Client: The target is a P-II family nitrogen regulator from Nitrososphaerota.

Target sequence: MKRMEIIIPDRRLHDVSEILKDANTGGMSCYRIEGRGKVKAEAVSVGRGTMRYKPEFIPRTKVEVVVKDEQVEDLIKNLREKLGDNIGGKIFVTDVAMAVDLTTGNREESAI

Starting nanobody: QVQLQESGGGLEQPGGSLRLSCATSGVSSGIFAIGWYRQAPGKQRELVATFLDDGYKDYADFVEGRFTISRDNAKNTVYLQMNGLRPEDTAVYYCHAFVQSRRDGFAYEYWGQGTQVTVSS

Co-folded model of the target and the binder:
Amino acid sequence: MKRMEIIIPDRRLHDVSEILKDANTGGMSCYRIEGRGKVKAEAVSVGRGTMRYKPEFIPRTKVEVVVKDEQVEDLIKNLREKLGDNIGGKIFVTDVAMAVDLTTGNREESAI
Amino acid sequence: QVQLQESGGGLEQPGGSLRLSCATSGVSSGIFAIGWYRQAPGKQRELVATFLDDGYKDYADFVEGRFTISRDNAKNTVYLQMNGLRPEDTAVYYCHAFVQSRRDGFAYEYWGQGTQVTVSS
């Protein structure tokens, strides 16, 4: 099992939700985050030195889902195709050693 | 249980205005995002505007400052004020929300039935 963490612009949440639903993945969690992106503005001189600038916080949504190992590569492919190359998102994939449904006691893939 | 009900659509002239309403019910708390999509005949649904739980508002580029999303928490209603209407704004407008379930904490997507907006050419 793999945990996928998908960081995207807030307006793209529906596109991600649709892809996950079509893949019949486990439950989807979402979180509002404030990310510090790479600073786009150039430093500008003020008086004798470089002008100070502040990084701009960019609001993002983090989606979290646990999926079967075999789903990961196709999900990444479909997400990239739907979202395009220029949205500035990230996908992190980590191993999940165990999953347990607290209601049923079902484990692993039966728990997600 | 969660229901989204749109109203306020109709026929308007170019340059005219409409105010769409989306009444929400069956939500105890936990609307993560709520807003509007539209779908013209033969086209895919597209985002118009969204209102996030922290107060952040986002608009599609085609809105060009003509539409304003707002929320009245006392009435559980989200509004889309549409000014400077154009024939290309003709579409069915859908209320759309992501709601966090108290039962499992997961986010679920909901759609309204849609309200027709027609702008004469």

Consultant: Every structure and outcome here comes from a model's prediction of the interface, not from laboratory measurement.

Client: Numbering straight along each chain, what does L52T/Y56N do in the nanobody's CDR2?

Consultant: Predicted binding is stronger, so both mutations stay. Thr52 lies against the target's Asp10 and Arg32, as leucine did. Asn56 gives up tyrosine's contact with target Pro59 and hydrogen-bonds to Asp10, while binder Asp58 still touches target Arg11 but loses their salt bridge. Polar groups may suit the charged Asp10, though neither mutation is tested alone.

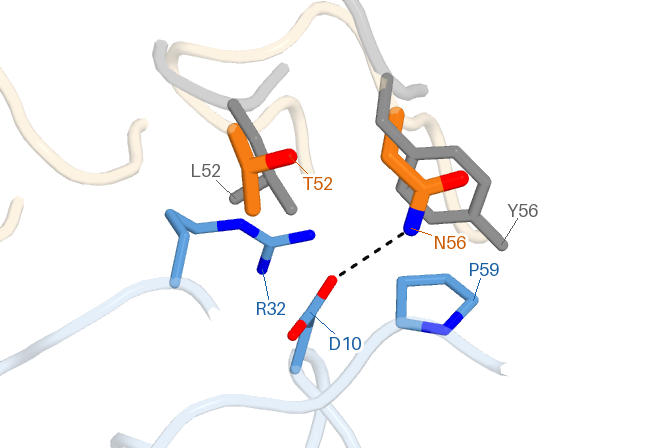
L52T/Y56N beside target Asp10, Arg32 and Pro59, with old side chains gray, new ones orange and target residues blue. Dashes in these pictures mark polar contacts in a single prediction; only those that persist from model to model count as bonds in the text.

Client: What about F32I/D54N, in CDR1 and CDR2?

Consultant: This mutant ranks far lower, with no reliable binding pose. Binder Phe32 had nestled among target Leu13, Cys30, Tyr31, Arg32 and Thr61, and Asp54 had formed a salt bridge with that arginine. Losing the broad ring, the charge or both could be responsible.

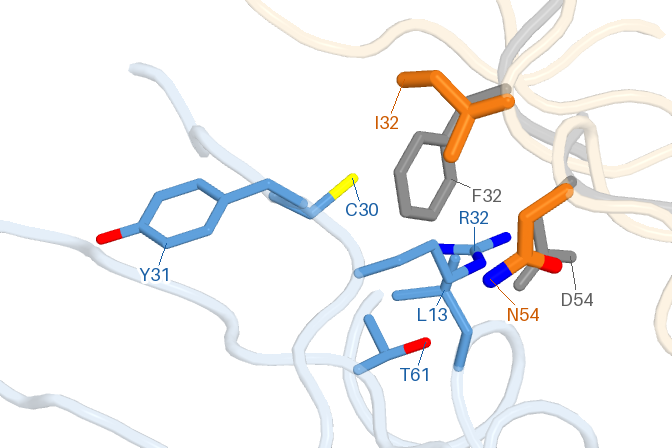
F32I/D54N with target Leu13, Cys30, Tyr31, Arg32 and Thr61.

Client: And A33R/Y59V, in the same two loops?

Consultant: Predicted affinity rises, and the pair is carried forward. Ala33 made no lasting contact, whereas Arg33 reaches target Asp10 and hydrogen-bonds to its backbone and to Thr61. That plausibly outweighs bringing a positive charge near target Arg32. Binder position 59 has no stable contact just before or after the mutation, so the contacts point to the arginine without proving it.

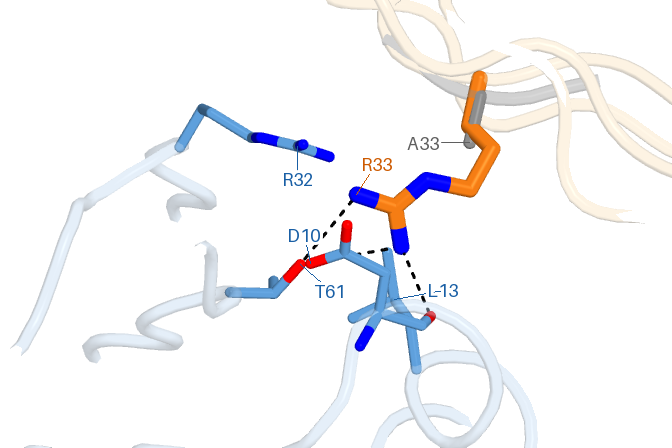
A33R with target Asp10, Leu13, Arg32 and Thr61.

Client: How does F98I/F106I fare in CDR3?

Consultant: Predicted binding is much weaker, and the model cannot place the nanobody with confidence. Phe98 had covered target Leu13, His14 and Ser17 on a helix, along with Met28, while Phe106 rested on the loop at Gly27 and Met28. Isoleucine is also hydrophobic, but its smaller, branched shape may not replace a flat ring at one or both sites.

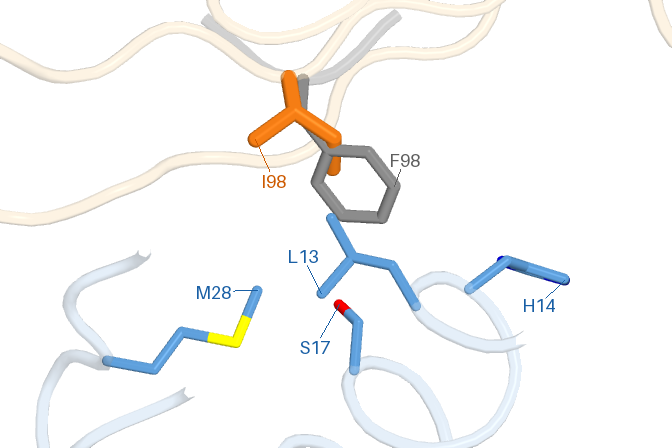
F98I with target Leu13, His14, Ser17 and Met28.

Client: What happens with R33K/H96S, in CDR1 and CDR3?

Consultant: It ranks lower than the best design so far. Lys33 keeps the hydrogen bond to the backbone of target Asp10, but loses the packing there and the bond to Thr61. Ser96 drops histidine's faint contact with target His14. Arginine's branched tip can bond in several directions, which may be what lysine lacks here.

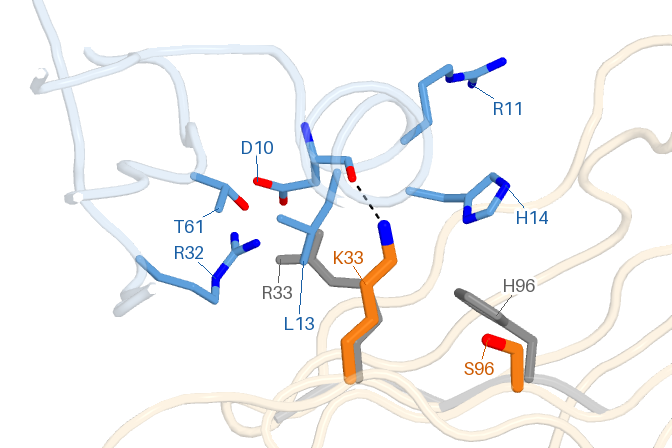
R33K/H96S with target Asp10, Arg11, Leu13, His14, Arg32 and Thr61.

Client: And D53Q/H96Y, in CDR2 and CDR3?

Consultant: Predicted affinity falls sharply, and no convincing pose emerges. Binder Asp53 only grazed target Arg32, and His96 only grazed His14, so lost contacts explain little. Both replacements are larger, and crowding is one possibility.

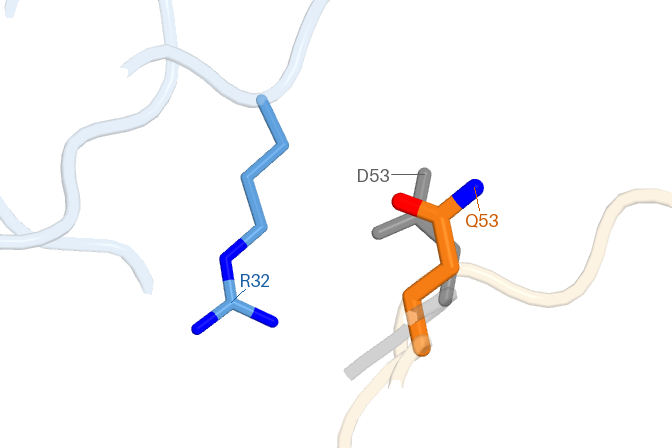
D53Q with target Arg32.

Client: What does D53S do by itself?

Consultant: The mutant ranks higher and becomes the best design so far. Ser53 hydrogen-bonds to target Asp10 through both backbone and side chain, and sits against Arg32. The binder's Ile31 gains a backbone bond to Arg32 and its Asp54 meets target Pro59, although its Glu109 loses packing against His14. A small, neutral hydrogen-bond donor probably suits the acidic Asp10 better than another negative charge.

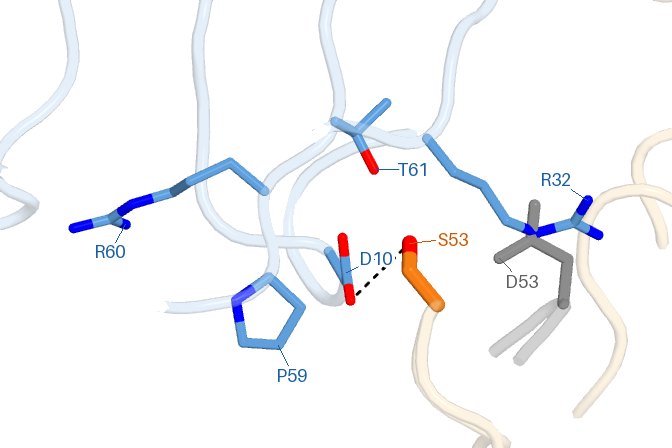
D53S with target Asp10, Arg32, Pro59, Arg60 and Thr61, the old binder laid onto the new pose.

Client: How about R33Y/F98Q?

Consultant: This ranks much lower, leaving no trustworthy pose. Binder Arg33 by now has a salt bridge to target Asp10, which tyrosine cannot make. Glutamine also replaces the Phe98 ring with a polar group where target Leu13 and Met28 lie. Either loss could account for the result.

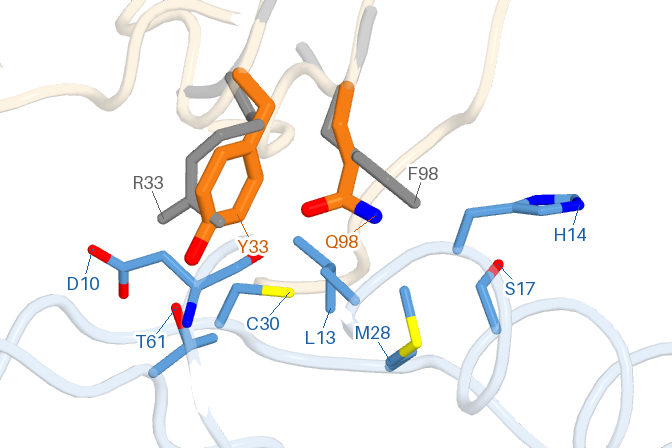
R33Y/F98Q laid onto the earlier pose, with target Asp10, Leu13, His14, Ser17, Met28, Cys30 and Thr61.

Client: What of K57T/H96N, in CDR2 and CDR3?

Consultant: Predicted binding is stronger, and both are kept. Neither lysine nor threonine at 57 holds a contact with the target, and Asn96 loses histidine's light touch on target His14. Binder Glu109 regains its packing against His14, but the contacts do not otherwise explain the gain.

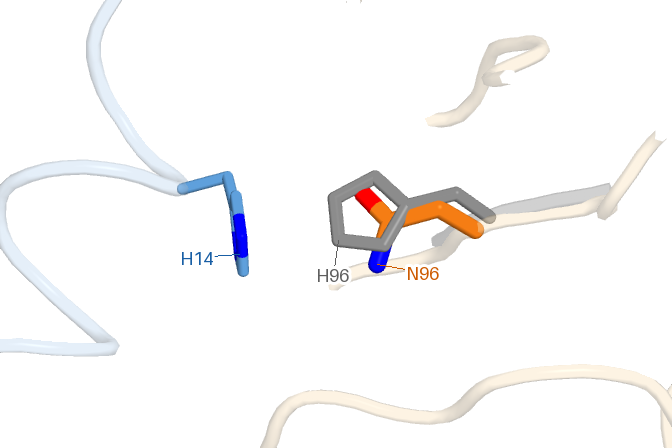
H96N with target His14.

Client: And I31V/D58K, in CDR1 and CDR2?

Consultant: Here predicted affinity falls. Binder Asp58 is again salt-bridged to target Arg11 in the best design so far, whereas Lys58 hardly reaches it and carries the same charge as the arginine. Val31 also loses the backbone hydrogen bond that Ile31 made to target Arg32. The charge reversal is a likely cause, though it is not isolated.

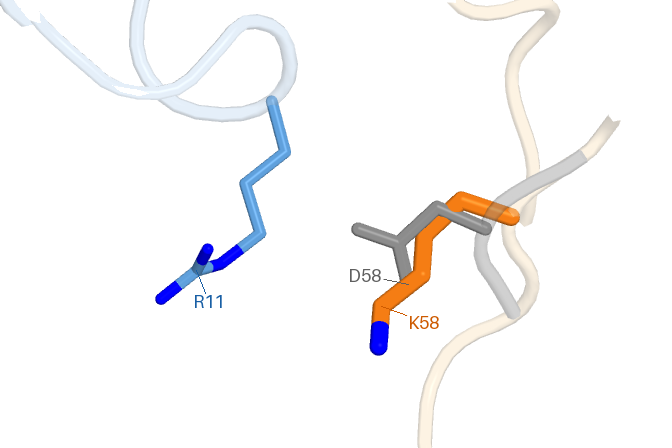
D58K with target Arg11.

Client: What does Y108R do in CDR3?

Consultant: Predicted binding is about the same, and Tyr108 stays. Neither side chain makes a persistent contact with the target, which probably explains why such different chemistry is tolerated.

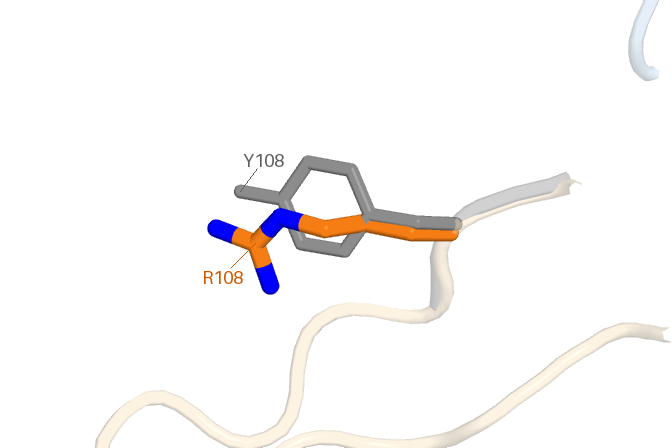
Y108R, with no target residue close enough to be drawn.

Client: What about F98H alone?

Consultant: It ranks far lower, and the model finds no dependable pose. This isolates binder position 98, where phenylalanine spans target Leu13, His14, Ser17 and Met28. Histidine is aromatic too, but smaller and more polar, which suggests that the patch needs a hydrophobic ring.

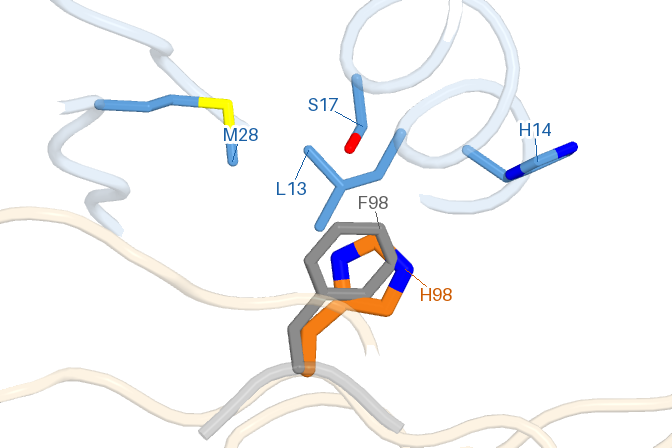
F98H laid onto the earlier pose, with target Leu13, His14, Ser17 and Met28.

Client: How does R33G/D58E come out?

Consultant: Predicted affinity falls steeply. Glycine removes everything binder Arg33 did at target Asp10, Leu13 and Thr61, and Ile31 loses its backbone bond to target Arg32. Glu58 keeps the negative charge but only brushes target Arg11, without the salt bridge, so side-chain length may matter as well. The two effects cannot be separated.

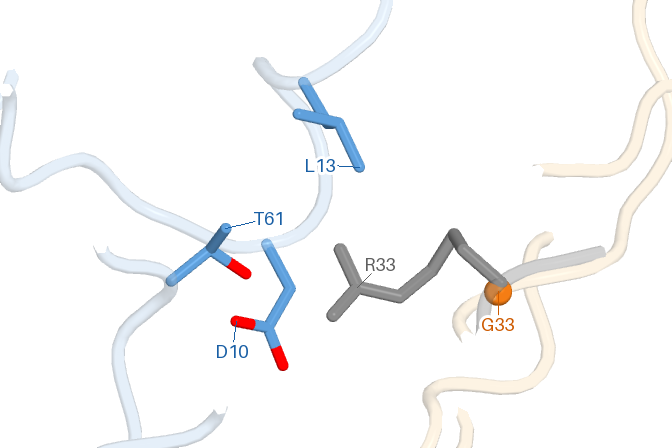
R33G with target Asp10, Leu13 and Thr61.

Client: And F98W?

Consultant: Predicted binding is weaker. Trp98 still lies against target Leu13, Ser17 and Met28, but no longer His14. Binder Glu109 loses its hydrogen bond to Ser17 and approaches the like-charged target Glu18, and binder Arg33 loses contact with Leu13. Ser53 in the binder gains a bond to the backbone of target Arg60. The bigger ring seems to preserve the pose while disturbing its neighbors' fit.

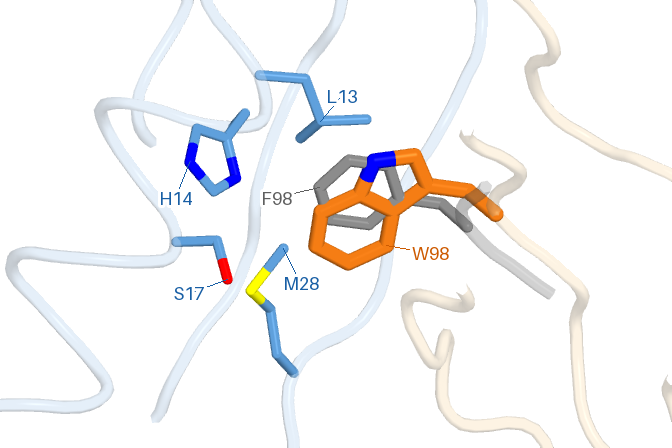
F98W with target Leu13, His14, Ser17 and Met28.

Client: What happens with T52F/F106N, in CDR2 and CDR3?

Consultant: The mutant ranks lower. Phe52 touches target Arg32 as well as Asp10, and binder Asp54 gains a salt bridge to that arginine. However, binder Ile31 and Phe32 lose their backbone bonds to it, and binder Arg33 loses its packing on Asp10. Asn106 still meets target Gly27 and Met28, with less hydrophobic surface. Bulk at 52 may displace CDR1, but either mutation could contribute.

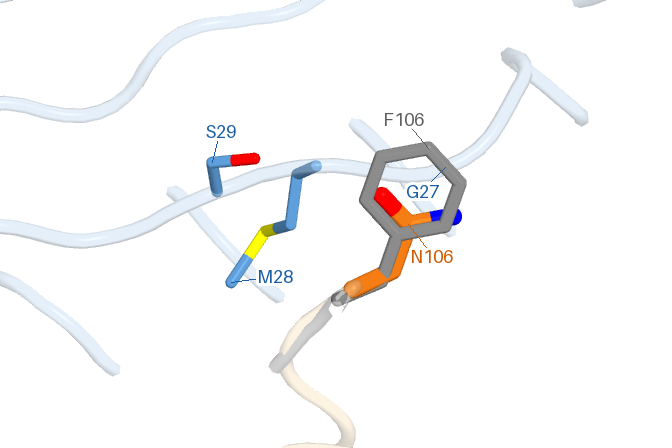
F106N with target Gly27, Met28 and Ser29.

Client: And F32Y/F98L?

Consultant: Predicted binding is far weaker, with no credible pose. Tyr32 adds a hydroxyl where the binder's ring was surrounded by target Leu13, Cys30, Tyr31, Arg32 and Thr61. Leu98 removes the ring spanning the helix and Met28. That fits the other results at 98, but leaves tyrosine's own effect unknown.

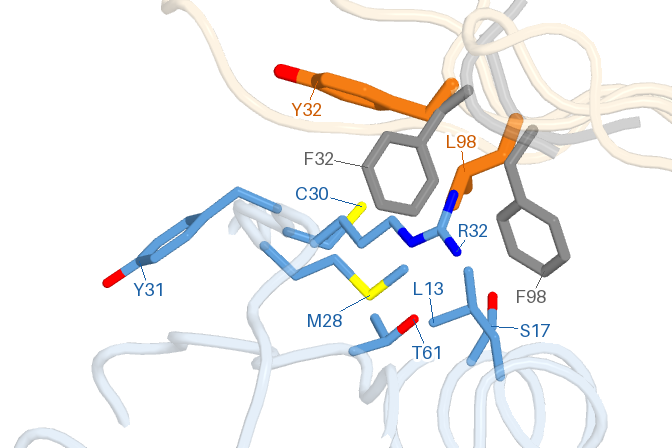
F98L/F32Y with target Leu13, Ser17, Met28, Cys30, Tyr31, Arg32 and Thr61.

Client: Which design is best overall?

Consultant: The one carrying A33R/L52T/D53S/Y56N/K57T/Y59V/H96N. It ranks far higher than the starting nanobody, and its interface is confidently predicted.

Final sequence: QVQLQESGGGLEQPGGSLRLSCATSGVSSGIFRIGWYRQAPGKQRELVATFTSDGNTDVADFVEGRFTISRDNAKNTVYLQMNGLRPEDTAVYYCNAFVQSRRDGFAYEYWGQGTQVTVSS

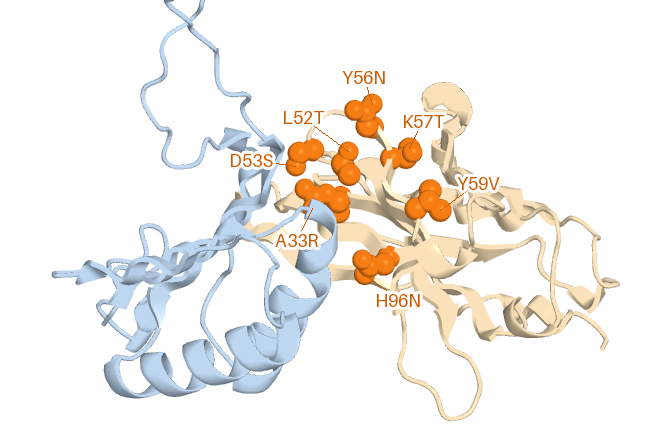
The final complex, with the target pale blue, the binder pale orange and side chains that differ from the start as orange spheres.

Client: What does this target want from a binder?

Consultant: The predictions favor phenylalanine at binder position 98, over target Leu13, His14, Ser17 and Met28. Both histidine and tryptophan rank lower as single mutations. Binder Phe32, against the strand from Cys30 to Arg32, and Phe106, against Gly27 and Met28, also look worth keeping, though each is changed only alongside another mutation.

Around target Asp10, the predictions favor arginine at binder position 33 for its salt bridge and hydrogen bonds, with small polar residues at 52 and 53. Serine at 53 is the one gain traced to a single mutation. Target Arg11 appears to suit aspartate at binder position 58.

The favored pose also uses backbone bonds from binder Ile31 and Phe32 to target Arg32, and from Ala107 to Met28. Target His14 is met by binder Glu109 and the framework residues Tyr37 and Trp111.

On these predictions, avoid replacing Phe98 or Arg33 and avoid a positive charge at 58. Be cautious about bulk at 52, 53 or 96, where the evidence comes only from paired mutations.